# Fitting an antibody to a bacterial glutaredoxin

The surface this antibody Fv covers on its target, a bacterial glutaredoxin, combines a helical proline and phenylalanine with loops bearing methionines, threonines and other side chains.

Target sequence: MSDTLELYYMPTCPFCRRVLNYMEVHNIDIPRHDITSEPTARTTLEEQGGKMQVPCLFINGKPLFESDDIITFLETAFHVNDEGDQSIQDVVQTEAGD

Starting antibody: VH: QVQLQESGPGLVKPSETLSLTCTVSGFSVTSAFQHWVRQAPGKGLEWLGVIYGKRFTDYNTPFTSRLTISVDTSKNQFSLKLSSVTAADTAVYYCAREDDFTLAHWGQGTLVTVSS VL: EIVLTQSPDFQSVTPKEKVTITCRASQSVSFLLHWYQQKPDQSPKLLIKHASTLESGIPSRFSGSGSGTDFTLTINSLEAEDAATYYCQQSLSPPFTFGQGTKLEIK

In silico complex, binder last:
Amino acid sequence: MSDTLELYYMPTCPFCRRVLNYMEVHNIDIPRHDITSEPTARTTLEEQGGKMQVPCLFINGKPLFESDDIITFLETAFHVNDEGDQSIQDVVQTEAGD
Amino acid sequence: QVQLQESGPGLVKPSETLSLTCTVSGFSVTSAFQHWVRQAPGKGLEWLGVIYGKRFTDYNTPFTSRLTISVDTSKNQFSLKLSSVTAADTAVYYCAREDDFTLAHWGQGTLVTVSS
Amino acid sequence: EIVLTQSPDFQSVTPKEKVTITCRASQSVSFLLHWYQQKPDQSPKLLIKHASTLESGIPSRFSGSGSGTDFTLTINSLEAEDAATYYCQQSLSPPFTFGQGTKLEIK
């Protein structure tokens, strides 16, 4: 894994909370930057993201917007479902991967 | 060339439902936060609510029981319905598109008068 | 709900003078405070976003400053066309409230 990942967010944004919760549930530990409390985070989002929109995941410095797209990327990049992560209702199974 | 245009009846009777439509062009109605703002004659701006996509809505507290904002993607429109209106609901109603956390694009506004 | 209180409510001003309008928030809104201009019978027009960033096409005599709870809109050599009502608005947390407005008239 060689990608550099950084999440830019705002605590009062429900779409940001979706991404943060997904990361917490799946033990994804990515640097995260609150644009309302970090002046450099605000500047980075505006200059490198090209618009003031959150959530934004920078992937090797390139912005990915939209919480659903970010979650899809994280699912793939961290192999969230590769080990047959199945509904607990079918069979309780242990996740094998990260 | 983002454009928004309000439409709907200019006169509504008390206790009835005020219904307005905002037709958007230059962008998909589901691709940004869409807002409704109103202004009673001689008064300030009052934020009513917002919709994102088809289902995410948030309404200003006094309106939570009377206000519905919805989207029609086939017509690229979003709409406002305000039930049980009174004379206090007489206002110019604006639709607006959010950009960079601001209301950067506004319709021209439409006056709705609530009168017997 | 975050209440925005503008000062003054009304000001009569002479052309070429500097005008200052303040907006005070009941709690911090970080940099998410914006200024709008509304002329009679027109839609509001965004002037300043994010406390201090001038919107494209807005004359440079307009400027904004502040963060957190105390914000200022400045018109640095008033022109006759600046006679209007000015509103601040916060976008940190719903409801996305406006200030009560400040009306400027030309003497």

All structures and outcomes here come from computation, not from measurement. HC and LC mark the antibody's heavy and light chains, each numbered sequentially.

Initially, HC Phe33, Tyr52 and Phe56 gather around target Phe15, while HC Phe101 lies against target Met10, Ile35, Met52, Gln53 and Val54. The light chain reaches target Thr12, Thr36 and Arg42, among others. Each candidate is built on the best design so far, called the template.

## Candidate 1

Problem: Does HC Lys54Asp/Phe56Tyr favour predicted binding or disfavour it?

Solution: It favours it, and both replacements enter the template. In CDR-H2, Tyr56 rests on target Pro14 and Phe15 as phenylalanine did, adding a hydroxyl to the ring. HC position 54 makes no lasting contact in either form. These contacts neither explain the gain nor assign the credit.

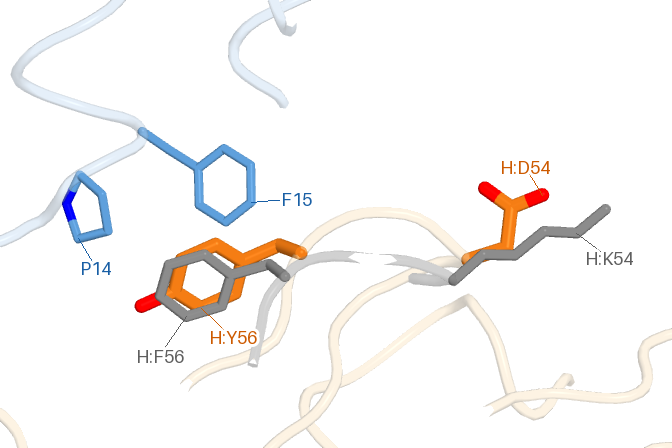
HC Lys54Asp/Phe56Tyr, with old side chains gray, new ones orange, and target Pro14 and Phe15 blue. Here and below, any dashes link polar atoms that lie close in one sampled model; the discussion ignores those that don't recur across predictions.

## Candidate 2

Problem: Is HC Tyr56Trp/Asp100Phe likely to strengthen binding?

Solution: No, it is predicted to weaken it greatly. In the template, HC Tyr56 covers target Pro14 and Phe15, and Asp100 in CDR-H3 hydrogen-bonds to the backbone of target Met52. The candidate cannot be placed reliably, perhaps because one or both larger side chains crowd the interface.

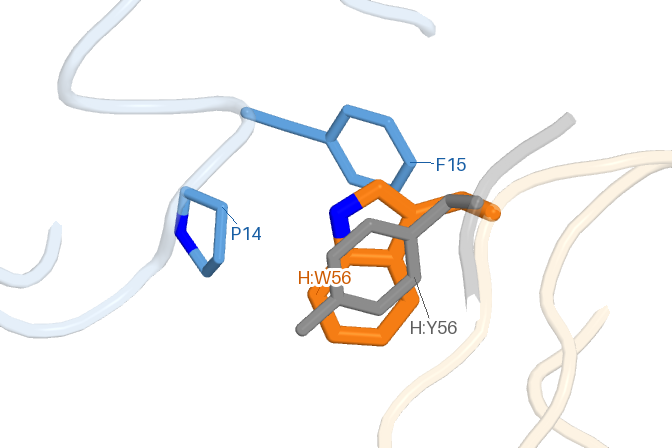
HC Tyr56Trp beside target Pro14 and Phe15.

## Candidate 3

Problem: Judge the HC Phe33Asp/LC Leu92Asp variant: does modelled binding drop?

Solution: Yes, it drops steeply, leaving no trustworthy model of the complex. Previously, Phe33 in CDR-H1 touched target Phe15, and the backbone of Leu92 in CDR-L3 hydrogen-bonded to target Thr12. Burying negative charge at either formerly nonpolar position may be costly.

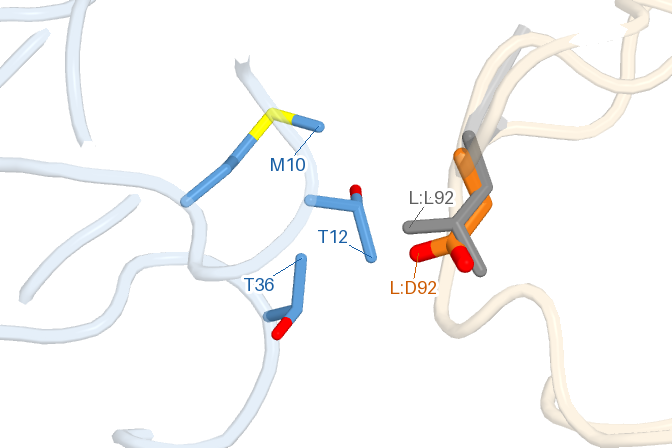
LC Leu92Asp with target Met10, Thr12 and Thr36.

## Candidate 4

Problem: Could HC Phe101Ser/LC His50Trp cost the binder some of its grip?

Solution: Yes, the predicted grip loosens sharply. Serine removes the CDR-H3 ring that lay on target Ile35, Met52, Gln53 and Val54, while tryptophan enlarges a CDR-L2 residue touching that same methionine. Lost packing or crowding could be responsible, but no dependable structure emerges to tell us.

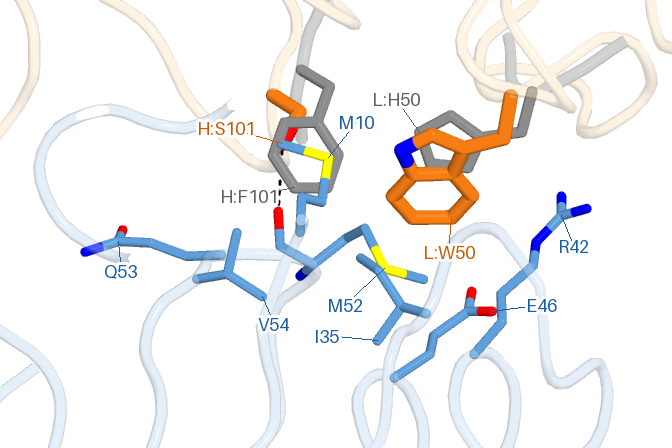
HC Phe101Ser/LC His50Trp among target residues including Ile35, Arg42 and Met52.

## Candidate 5

Problem: Does HC Tyr56Ile/Asp100Trp hurt binding?

Solution: Yes, it hurts predicted binding. HC Ile56 loses hold of target Pro14 and Phe15. HC Trp100 spreads over target Lys51, Met52 and Gln53 but gives up aspartate's hydrogen bond, and HC Tyr52 loses its bond to target Glu66. New contacts, from HC Tyr52 to target Pro14 and LC Leu92 to target Thr36, apparently do not compensate.

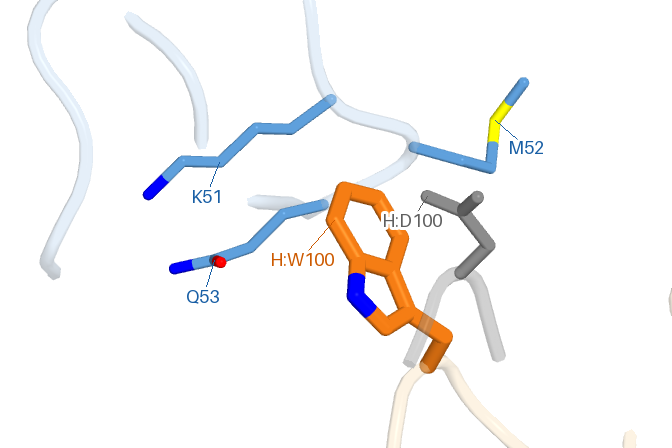
HC Asp100Trp with target Lys51, Met52 and Gln53.

## Candidate 6

Problem: Does HC Arg55Glu/Thr102Ser favour predicted binding or disfavour it?

Solution: Neither, it seems, so the template stays. Arg55 in CDR-H2 only grazed target Asp68. Glutamate forms a salt bridge with target Arg18 but brings negative charge near that aspartate, so attraction and repulsion may cancel. HC position 102 has no stable contact either way.

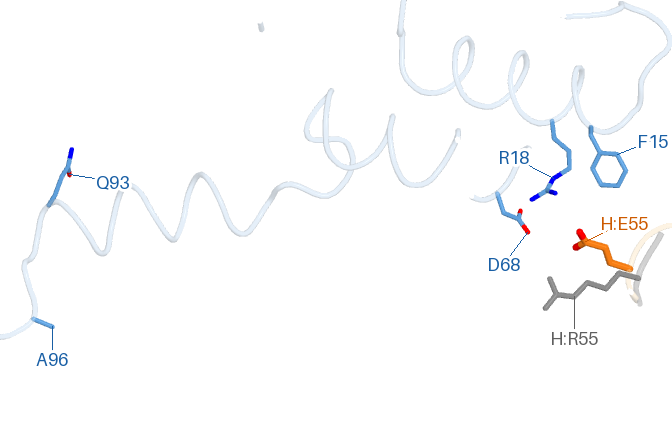
HC Arg55Glu near target Phe15, Arg18 and Asp68.

## Candidate 7

Problem: Is HC Phe101His likely to strengthen binding?

Solution: No, it is expected to weaken it. Histidine touches target Met10 and Met52, hydrogen-bonding to the latter's backbone, but abandons target Ile35, Gln53 and Val54. Packing also lapses between HC Tyr56 and target Phe15, and between HC Asp100 and target Met52. A polar ring seems a poor match for this largely hydrophobic patch.

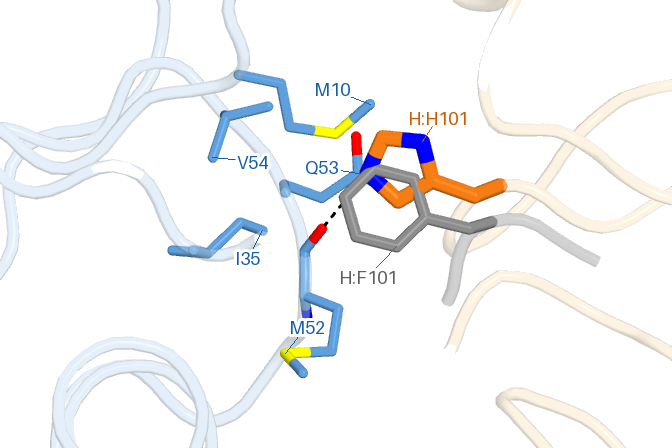
HC Phe101His amid target Met10, Ile35, Met52, Gln53 and Val54.

## Candidate 8

Problem: Judge the HC Phe33Lys/LC Leu92Phe variant: does modelled binding drop?

Solution: No, it holds about steady, and the template is kept. HC Lys33 still leans on target Phe15, presumably through its hydrocarbon stem. LC Phe92 retains the backbone bond to target Thr12 and now lies against it and target Thr36. HC Tyr52 gains a hydrogen bond to target Gln53, HC Tyr56 reaches target Arg18, and LC Pro94 meets target Pro14. Extra contacts need not mean a better design.

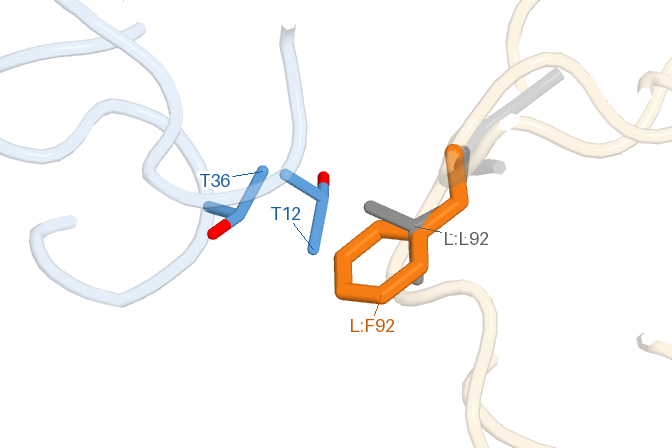
LC Leu92Phe beside target Thr12 and Thr36.

## Candidate 9

Problem: Could HC Arg55Tyr/LC Ser30Gly cost the binder some of its grip?

Solution: Yes, the computed grip loosens severely, and the antibody's placement becomes uncertain. Ser30 in CDR-L1 touched target Thr36 and hydrogen-bonded to its backbone, and glycine has no side chain to do this. Tyrosine meanwhile replaces the arginine that brushed target Asp68. Either change might cause the loss.

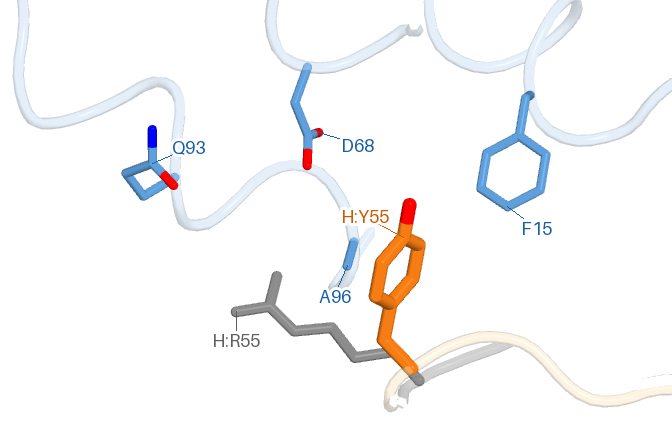
HC Arg55Tyr, laid onto the template's pose, near target Phe15 and Asp68.

## Candidate 10

Problem: Does HC Phe101Leu hurt binding?

Solution: No, predicted binding is essentially unchanged, and the template keeps phenylalanine. Leucine holds on to target Met52 but not Ile35, Gln53 or Val54. Since histidine loses those contacts too and fares worse, nonpolar character may matter more here than reach.

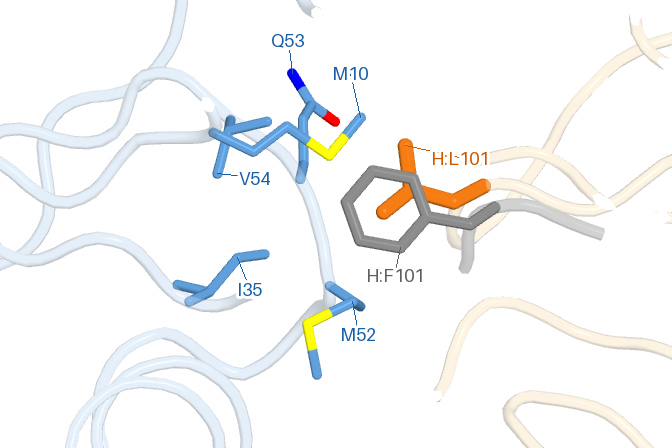
HC Phe101Leu amid target Met10, Ile35, Met52, Gln53 and Val54.

## Candidate 11

Problem: Does HC Asp100Trp/LC His50Asn favour predicted binding or disfavour it?

Solution: It strongly disfavours it. HC Trp100 trades the bond and packing with target Met52 for contact with target Gln53. LC His50 also rested on that methionine, whereas asparagine merely skims it and target Arg42. HC Phe101 loses target Ile35 as well, suggesting that this whole region fits less snugly.

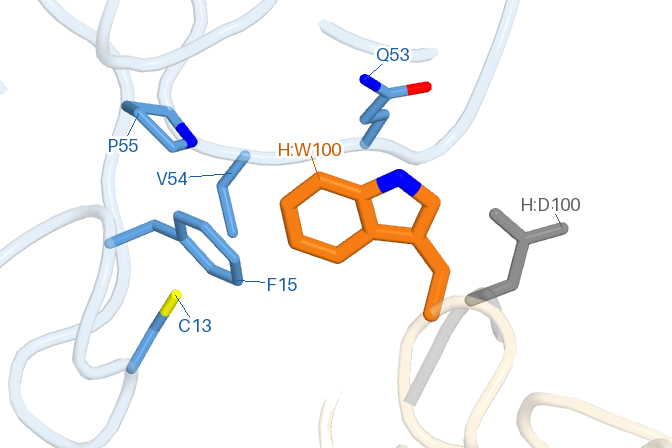
HC Asp100Trp, with the old binder laid onto the new pose, near target Phe15, Gln53 and Val54.

## Candidate 12

Problem: Is HC Phe33Trp/Tyr56Thr likely to strengthen binding?

Solution: No, the prediction is much weaker binding, with no credible arrangement of the complex. Both original rings touched target Phe15, and HC Tyr56 also covered target Pro14. Threonine may be too short for that role, although this pair cannot separate its effect from tryptophan's.

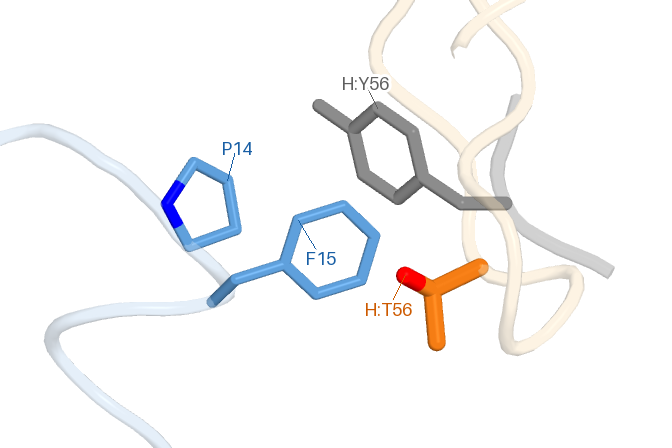
HC Tyr56Thr beside target Pro14 and Phe15.

## Candidate 13

Problem: Judge the HC Phe33Tyr/Tyr56Gly variant: does modelled binding drop?

Solution: Yes, it drops. HC Tyr33 preserves the contact with target Phe15, but HC Gly56 no longer engages target Pro14 or Phe15. The hydrogen bond from HC Tyr52 to target Glu66 also disappears. Candidate 5 shows the same losses, which casts suspicion on the missing ring.

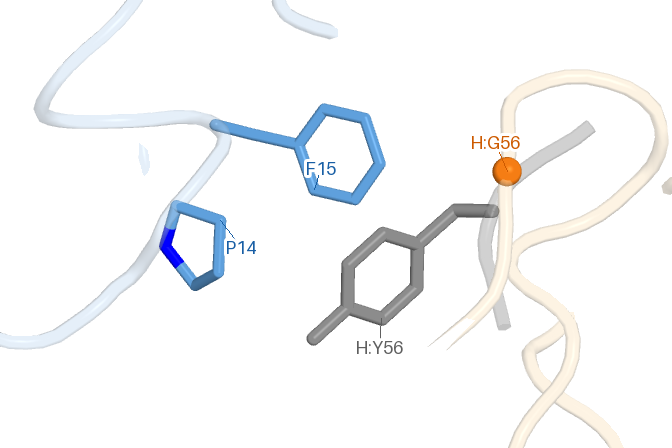
HC Tyr56Gly beside target Pro14 and Phe15.

## Candidate 14

Problem: Could HC Asp100Gly cost the binder some of its grip?

Solution: No, the predicted grip tightens, and glycine joins the template. Aspartate's hydrogen bond and packing with target Met52 dwindle to a faint touch, so contacts do not explain the gain. Glycine may avoid the cost of partly burying a charge, or let CDR-H3 settle more comfortably.

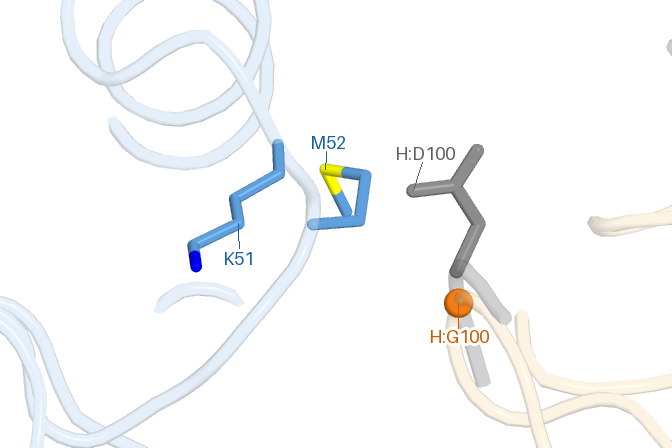
HC Asp100Gly with target Lys51 and Met52.

## Candidate 15

Problem: Does HC Phe33Trp/LC Pro94Phe hurt binding?

Solution: No, it helps predicted binding, and both replacements are kept. HC Trp33 maintains the contact with target Phe15 using a broader ring. In CDR-L3, Pro94 had no persistent contact, whereas Phe94 reaches target Pro14. Fuller burial of this nonpolar patch is a plausible reason, though neither replacement is tested alone.

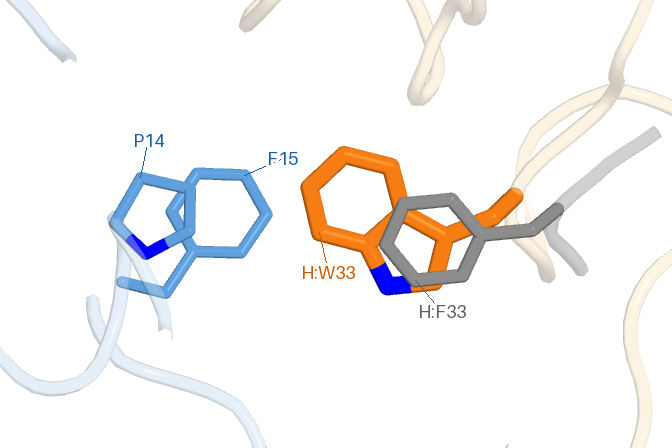
HC Phe33Trp beside target Pro14 and Phe15.

## What this target wants

The best design is candidate 15, carrying HC Phe33Trp/Lys54Asp/Phe56Tyr/Asp100Gly and LC Pro94Phe. Its interface is confidently modelled, and its predicted binding is far better than at the start.

Final antibody: VH: QVQLQESGPGLVKPSETLSLTCTVSGFSVTSAWQHWVRQAPGKGLEWLGVIYGDRYTDYNTPFTSRLTISVDTSKNQFSLKLSSVTAADTAVYYCAREDGFTLAHWGQGTLVTVSS VL: EIVLTQSPDFQSVTPKEKVTITCRASQSVSFLLHWYQQKPDQSPKLLIKHASTLESGIPSRFSGSGSGTDFTLTINSLEAEDAATYYCQQSLSFPFTFGQGTKLEIK

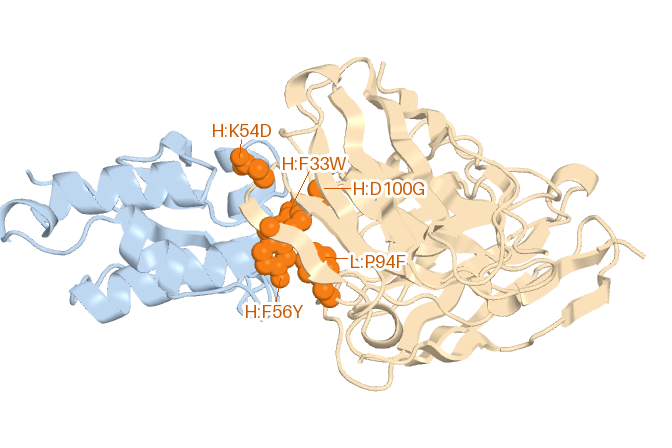
The final complex, with the target pale blue, the antibody pale orange and the replaced side chains as orange spheres.

The predictions favour aromatic cover over target Pro14 and Phe15, supplied by HC Trp33, Tyr52 and Tyr56 and LC Phe94. HC position 56 appears to want tyrosine or phenylalanine, since every other choice belongs to a losing pair. HC position 33 seems more tolerant, accepting even lysine in one pairing.

Around target Ile35 and Met52, they favour a hydrophobic HC residue 101, phenylalanine or leucine, alongside LC Phe31 and His50, with glycine at HC position 100.

Polar contacts complete the modelled interface. HC Tyr52 hydrogen-bonds to target Glu66, LC Ser30 to the backbone of target Thr36, and the LC Leu92 backbone to target Thr12. HC Arg55 now forms salt bridges with target Glu66 and Asp68, despite lying near target Arg18.

The predictions discourage a polar side chain at HC position 101. Less certainly, because the evidence comes from paired replacements, they also discourage bulky rings at HC position 100, aspartate at HC position 33 or LC position 92, tyrosine at HC position 55, and replacing LC Ser30 or His50.